Researcher: The target is an SRPBCC family protein from Agrococcus, and the binder is a 75-residue minibinder.

Target sequence: MTQRATVWLTDWQVGDTGLAAAPGIEVEWRLSAPDVWTARLFGDPRSIDFELDTEVDAVPGRAVIVTRGLVEDVECVRVTRSPDGAAVDGSATTERVRSTLEMLEGDVMGYLVRLRVDAMTPDVT

Starting binder: MLSPKERLKELKKIFQKQSGGGNPELDAYFEELLEIGSDEQIDKAIKQLKKMIKMSPEYVIRFLAHAIKKAKKAQ

The two are predicted to dock like this:
Amino acid sequence: MTQRATVWLTDWQVGDTGLAAAPGIEVEWRLSAPDVWTARLFGDPRSIDFELDTEVDAVPGRAVIVTRGLVEDVECVRVTRSPDGAAVDGSATTERVRSTLEMLEGDVMGYLVRLRVDAMTPDVT
Amino acid sequence: MLSPKERLKELKKIFQKQSGGGNPELDAYFEELLEIGSDEQIDKAIKQLKKMIKMSPEYVIRFLAHAIKKAKKAQ
Repeated sequence: MTQRATVWLTDWQVGDTGLAAAPGIEVEWRLSAPDVWTARLFGDPRSIDFELDTEVDAVPGRAVIVTRGLVEDVECVRVTRSPDGAAVDGSATTERVRSTLEMLEGDVMGYLVRLRVDAMTPDVT
Repeated sequence: MLSPKERLKELKKIFQKQSGGGNPELDAYFEELLEIGSDEQIDKAIKQLKKMIKMSPEYVIRFLAHAIKKAKKAQ
């Protein structure tokens, strides 16, 4: 049985670091449990297994799993916003993209990356 | 016209209000960015933070930690 995981990446994690994910690329990421807020973006339930964690020590006690895997799919996530700037609950739409580096229009809030998981190791530091 | 630091202080109030007014970790991250960030870095952070209104404190803290790390590297 092949283990697969869906990982949430934020637009600022990708945009500020140039983080590359595309089908066929191997990655090794530090992953944490998904924030419950992320689920509220979608009108239909989405299964999100992890979030990318690039600031591991920022939230004390947060469990981190070092995950090596092969990227199988990348979707961008767009939202609509209320006048105060907040993303409207349930407004998220997804579109398959070639990579996280693709130039995109619209209000992209993040990405869903599907991984075929090769290894997971608790980060015990 | 408010300076970048004054505008970030106003955003800090909004996010503290959303967290019930008692999140000292969130407060500390805002204060560190206010202390070390240039006007340009703070302007950039403000643009992103406005898109994060009503997100959880943990989510906002992770972004602020990211912004602080970038500000330290630019020094």

What is the site like?

Modeller: It is rich in acidic residues, including the target's Asp11, Asp16, Asp35 and Glu55, with nonpolar surface at Trp12, Trp37 and Met109. All structures and outcomes here come from computation, not experiment.

Researcher: Binder Arg62 forms a salt bridge with target Glu51 but lies near the target's own Arg62. How does R62H fare?

Modeller: Better, in the prediction, so it becomes the parent, the design to beat. Histidine packs against target Trp12, Asp53 and Glu55 and hydrogen-bonds to the backbone of Thr54 and Glu55. A closer fit and less charge repulsion probably outweigh the lost bridge.

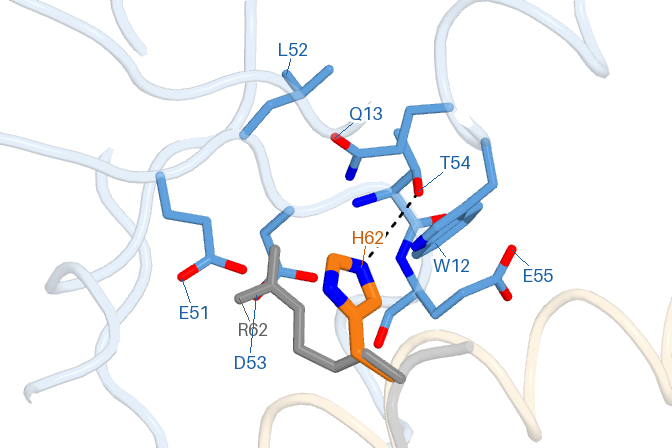
R62H near target Trp12, Asp53 and Glu55, with the old side chain gray, the new orange and target residues blue. Only one of the repeated predictions is pictured each time, with dashes for its possible hydrogen bonds; the text goes by what most predictions agree on, which may be fewer bonds.

Researcher: Binder Lys47 has no stable target contact. Does K47E tighten or loosen binding?

Modeller: Seemingly neither, as modelled, so the parent stays. Glutamate makes no lasting contact either, though binder Lys44 loses its bridge to target Asp16.

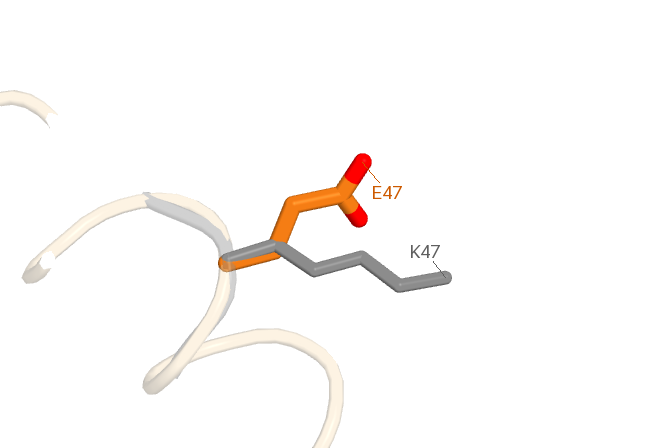
K47E, with no target residue near enough to draw.

Researcher: Binder Glu25 rests against target Pro60. Where does E25L rank?

Modeller: Far below the parent in predicted binding. The mutant has no reliable placement on the target, so contacts cannot explain why.

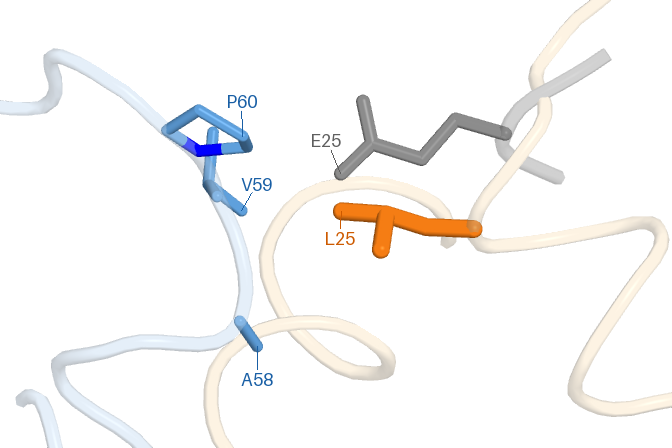
E25L superimposed on the parent's pose, near target Ala58, Val59 and Pro60.

Researcher: E25I changes that same Pro60 neighbour, while H62R replaces the histidine against target Trp12 and Glu55. Does the pair qualify as an improvement?

Modeller: It doesn't; predicted binding falls. Ile25 meets target Ala58, and the arginine bridges to Glu51 and Glu55 but again approaches the target's Arg62. That repulsion may contribute, though the mutations act together here.

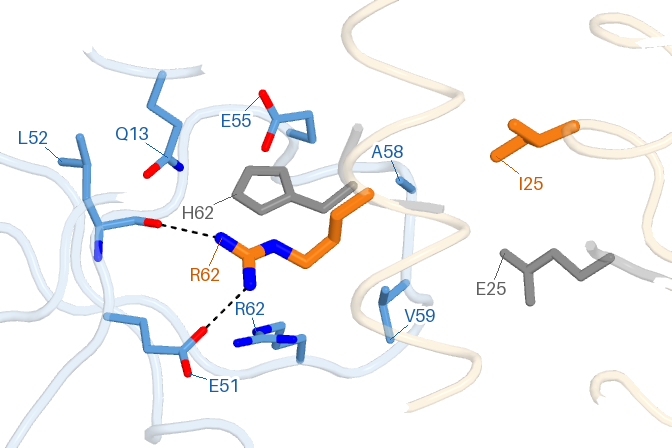
H62R and E25I, with target Glu51, Glu55, Ala58 and Arg62.

Researcher: Binder Lys69 forms a salt bridge with target Glu55. What do you predict for K69L?

Modeller: Probably weaker engagement. Leucine only grazes target Thr54 and has no charge to offer Glu55.

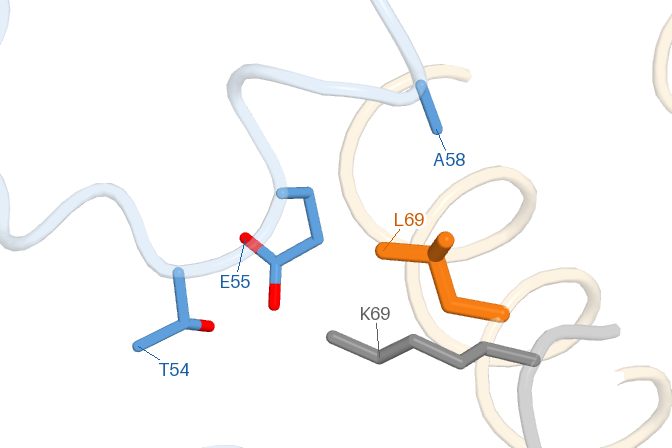
K69L beside target Thr54, Glu55 and Ala58.

Researcher: And K69Q, with a polar residue replacing that bridging lysine? Is the target held less tightly?

Modeller: Yes, less tightly in the model. Glutamine just brushes target Thr54, Glu55 and Ala58. Both neutral replacements lose ground, suggesting that the positive charge matters. The parent keeps Lys69.

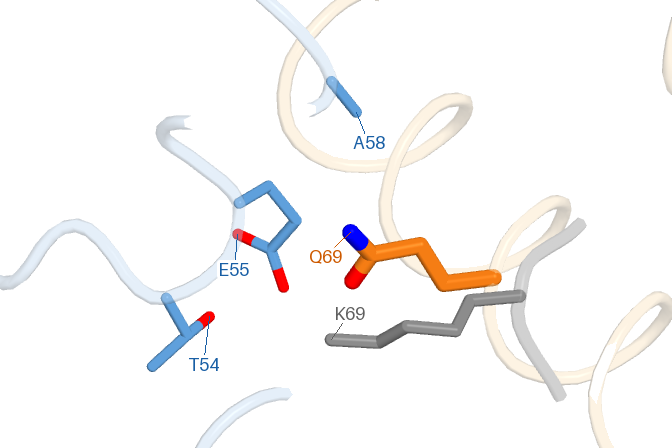
K69Q beside target Thr54, Glu55 and Ala58.

Researcher: Binder Lys54, in a loop, lies against target Ala86. How does K54R fare?

Modeller: About equally, by prediction. Arginine bridges to target Asp84 and hydrogen-bonds to Ser82 and Trp37, but the extra contacts bring no clear gain. Lysine stays.

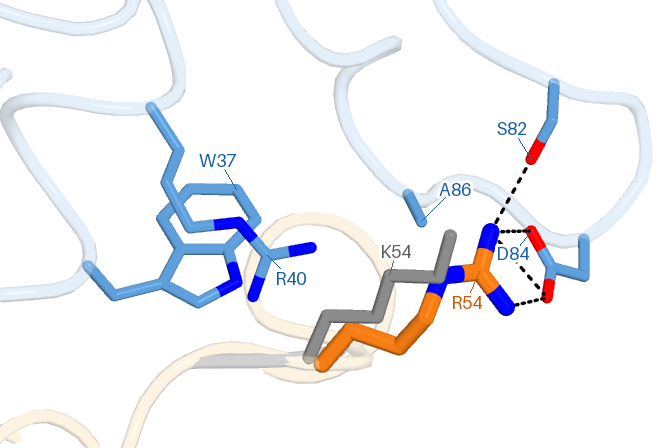
K54R near target Trp37, Ser82, Asp84 and Ala86.

Researcher: Binder Tyr59 packs against target Thr10 and Asp35, and binder His62 bonds to the target backbone. Do Y59V and H62M together tighten or loosen binding?

Modeller: They loosen it greatly, by the look of the model. Valine keeps only the Asp35 contact. Methionine packs where histidine did, without the hydrogen bonds. Either loss could be responsible.

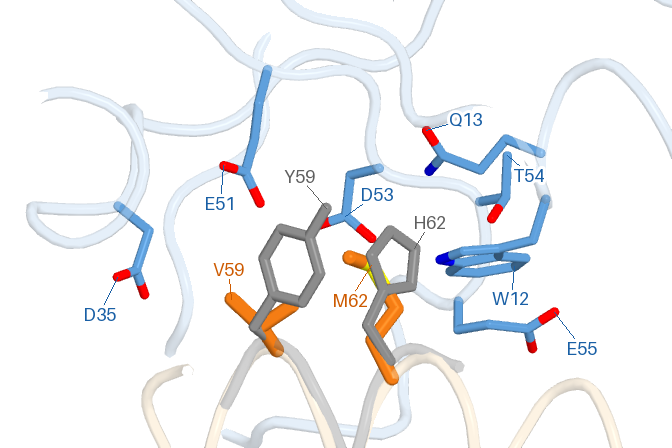
H62M and Y59V, with target Trp12, Asp35, Asp53 and Glu55.

Researcher: Binder Met55 sits against target Trp37 and Met109, and binder His62 against Trp12, Asp53 and Glu55. Where does M55I with H62D rank?

Modeller: Far below the parent, as computed, with no trustworthy pose. Aspartate among the target's acids could be repelled, but isoleucine's branched shape might also fit poorly.

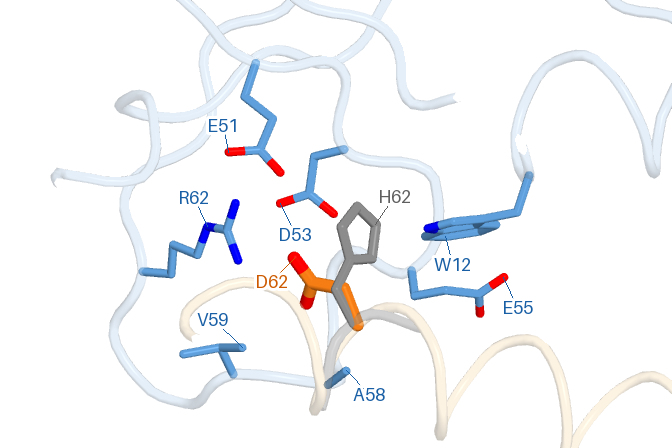
H62D superimposed on the parent's pose, near target Trp12, Asp53 and Glu55.

Researcher: Binder Ala28 makes no regular contact, and binder Ile53 touches target Asp84 and Ala86. Does A28E with I53F earn a place?

Modeller: It doesn't; predicted binding drops. Glu28 still finds no steady partner and Phe53 touches the same residues, so the contacts leave this unexplained.

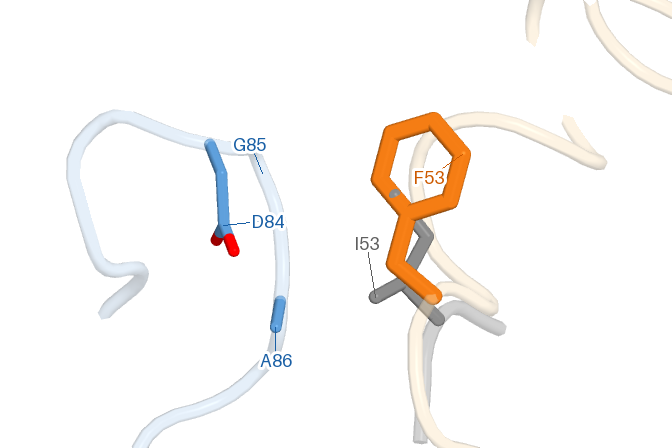
I53F beside target Asp84, Gly85 and Ala86.

Researcher: Binder Met52 packs against target Trp12, and binder Glu25 against Pro60. What do you predict for E25L with M52Y?

Modeller: Probably stronger engagement, and this mutant becomes the parent. Tyr52 hydrogen-bonds to target Trp12 and packs against both it and Met109, while Leu25 only skims the Pro60 loop. Since E25L alone fares badly, tyrosine is the likelier contributor, but it is never tested by itself.

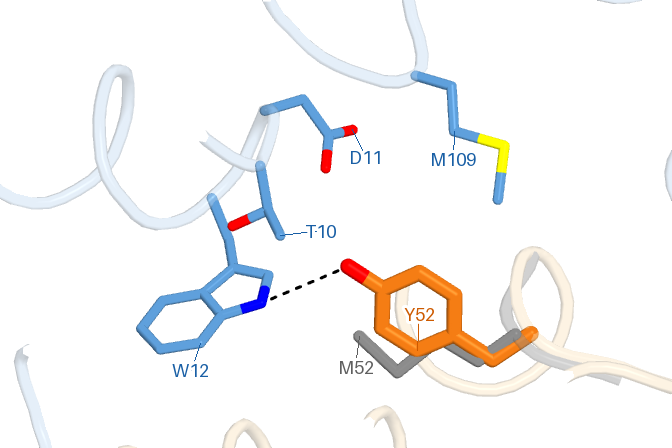
M52Y near target Thr10, Asp11, Trp12 and Met109.

Researcher: Binder Ala65 nestles against target Glu55. Is the target held less tightly after A65T?

Modeller: Yes, less tightly, the prediction says. Threonine packs against target Ala58 instead, perhaps because a branched side chain cannot sit as closely against Glu55.

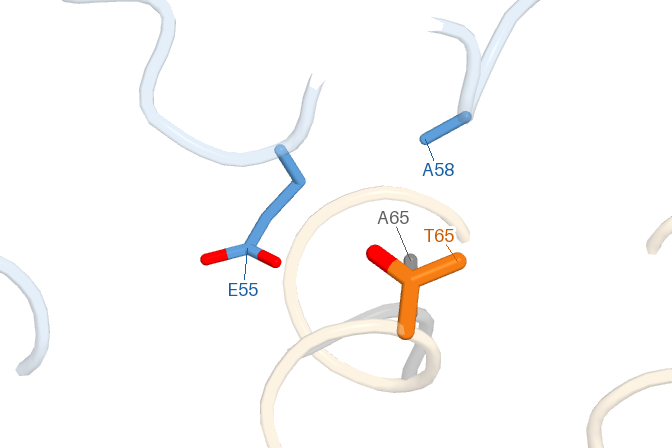
A65T beside target Glu55 and Ala58.

Researcher: Binder Lys51 bridges to target Asp11, and both packs against Arg81 and makes a backbone hydrogen bond with it. How does K51Y fare?

Modeller: Far worse, in the model. Tyrosine lies against target Arg81 and Met109, but both polar links go, as does binder Lys54's bridge to target Asp84. Packing apparently cannot replace them.

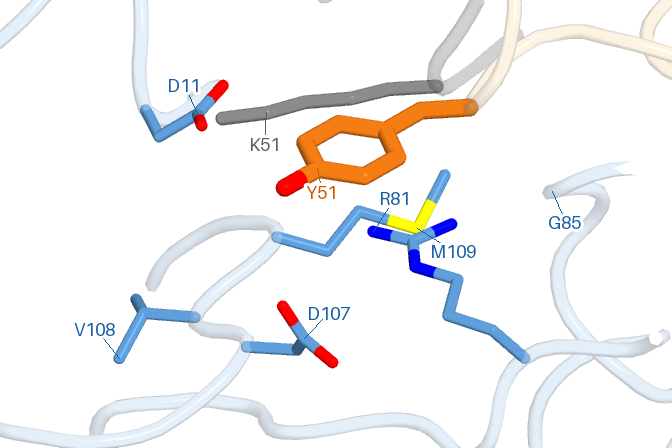
K51Y among target Asp11, Arg81 and Met109.

Researcher: Binder Glu58 bridges to target Arg62 but sits close to target Asp35. Does E58S tighten or loosen binding?

Modeller: It tightens it, going by the prediction, and gives us a new parent. Serine hardly reaches either residue. Relieving the repulsion from Asp35 seems worth more than the bridge.

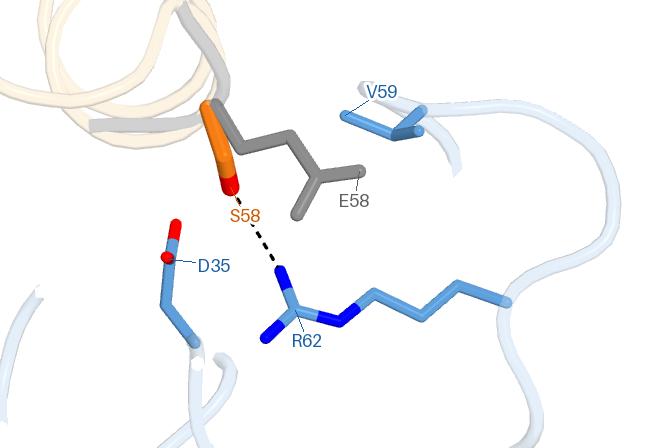
E58S near target Asp35, Val59 and Arg62.

Researcher: Binder Tyr59 now hydrogen-bonds to target Trp8 and Thr38 and packs against Asp35. Where does Y59Q rank?

Modeller: Far below the parent, as predicted. Glutamine bonds to target Thr38 and Glu51 but loses the Trp8 bond and the packing. The ring's size and reach probably matter, which also fits the earlier valine mutant.

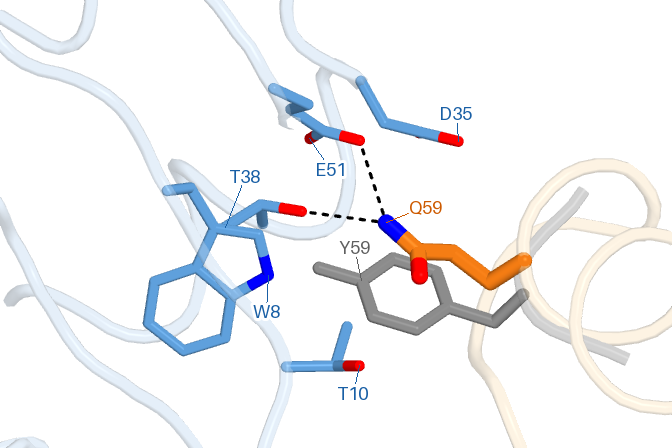
Y59Q among target Trp8, Asp35, Thr38 and Glu51.

Researcher: Binder Tyr52 engages target Trp12 and Met109, and binder Ala65 touches Glu55. Does Y52G with A65Y qualify as a gain?

Modeller: It doesn't; computed binding falls sharply. Glycine loses those contacts. Tyr65 spreads over target Glu55, Asp57 and Ala58, while binder Tyr59 loses its hydrogen bonds. Lost packing, crowding or both could explain it.

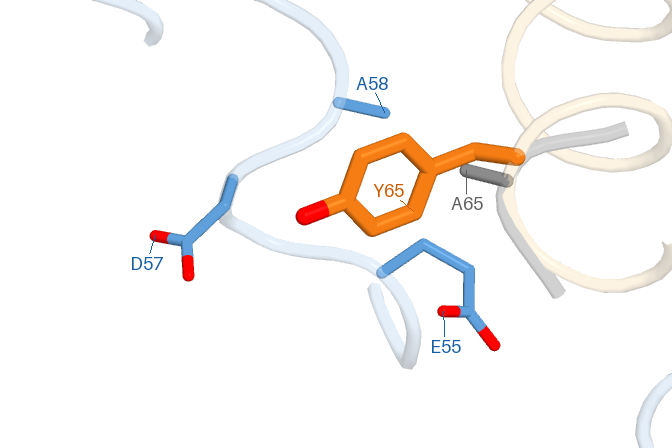
A65Y beside target Glu55, Asp57 and Ala58.

Researcher: Which design is best overall?

Modeller: The one carrying R62H, E25L, M52Y and E58S. Its predicted binding is far better than the starting design's, with a confidently modelled interface.

Final binder: MLSPKERLKELKKIFQKQSGGGNPLLDAYFEELLEIGSDEQIDKAIKQLKKYIKMSPSYVIHFLAHAIKKAKKAQ

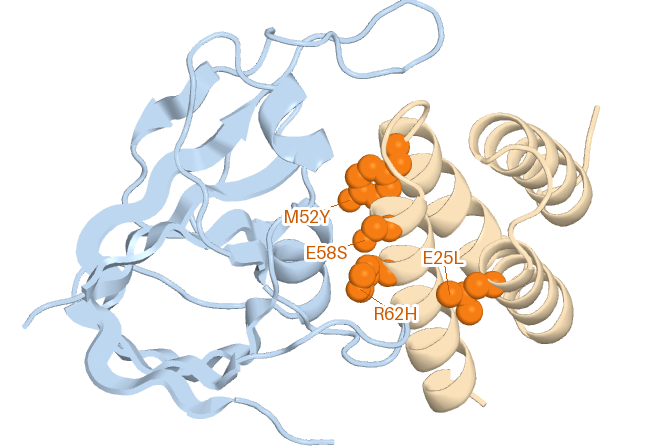
The final complex, target pale blue and binder pale orange, with side chains changed from the start as orange spheres.

Researcher: What does this target want from a binder?

Modeller: The predictions favor lysines at binder positions 51 and 69, paired with target Asp11 and Glu55. They favor tyrosine at 59, combining packing with hydrogen bonds, and probably at 52, against target Trp12 and Met109. Position 62 does best with histidine, 65 with a small alanine, and 58 with neutral serine, while 54 accepts lysine or arginine. Binder Phe63 and His66 also cover target Trp12, and binder Lys70 pairs with Asp16, though none of these is varied.

The predictions argue against placing like charges near target Asp35 or Arg62, neutralizing the lysines at 51 and 69, shrinking Tyr59 or enlarging Ala65. Leu25 is supported only alongside Tyr52.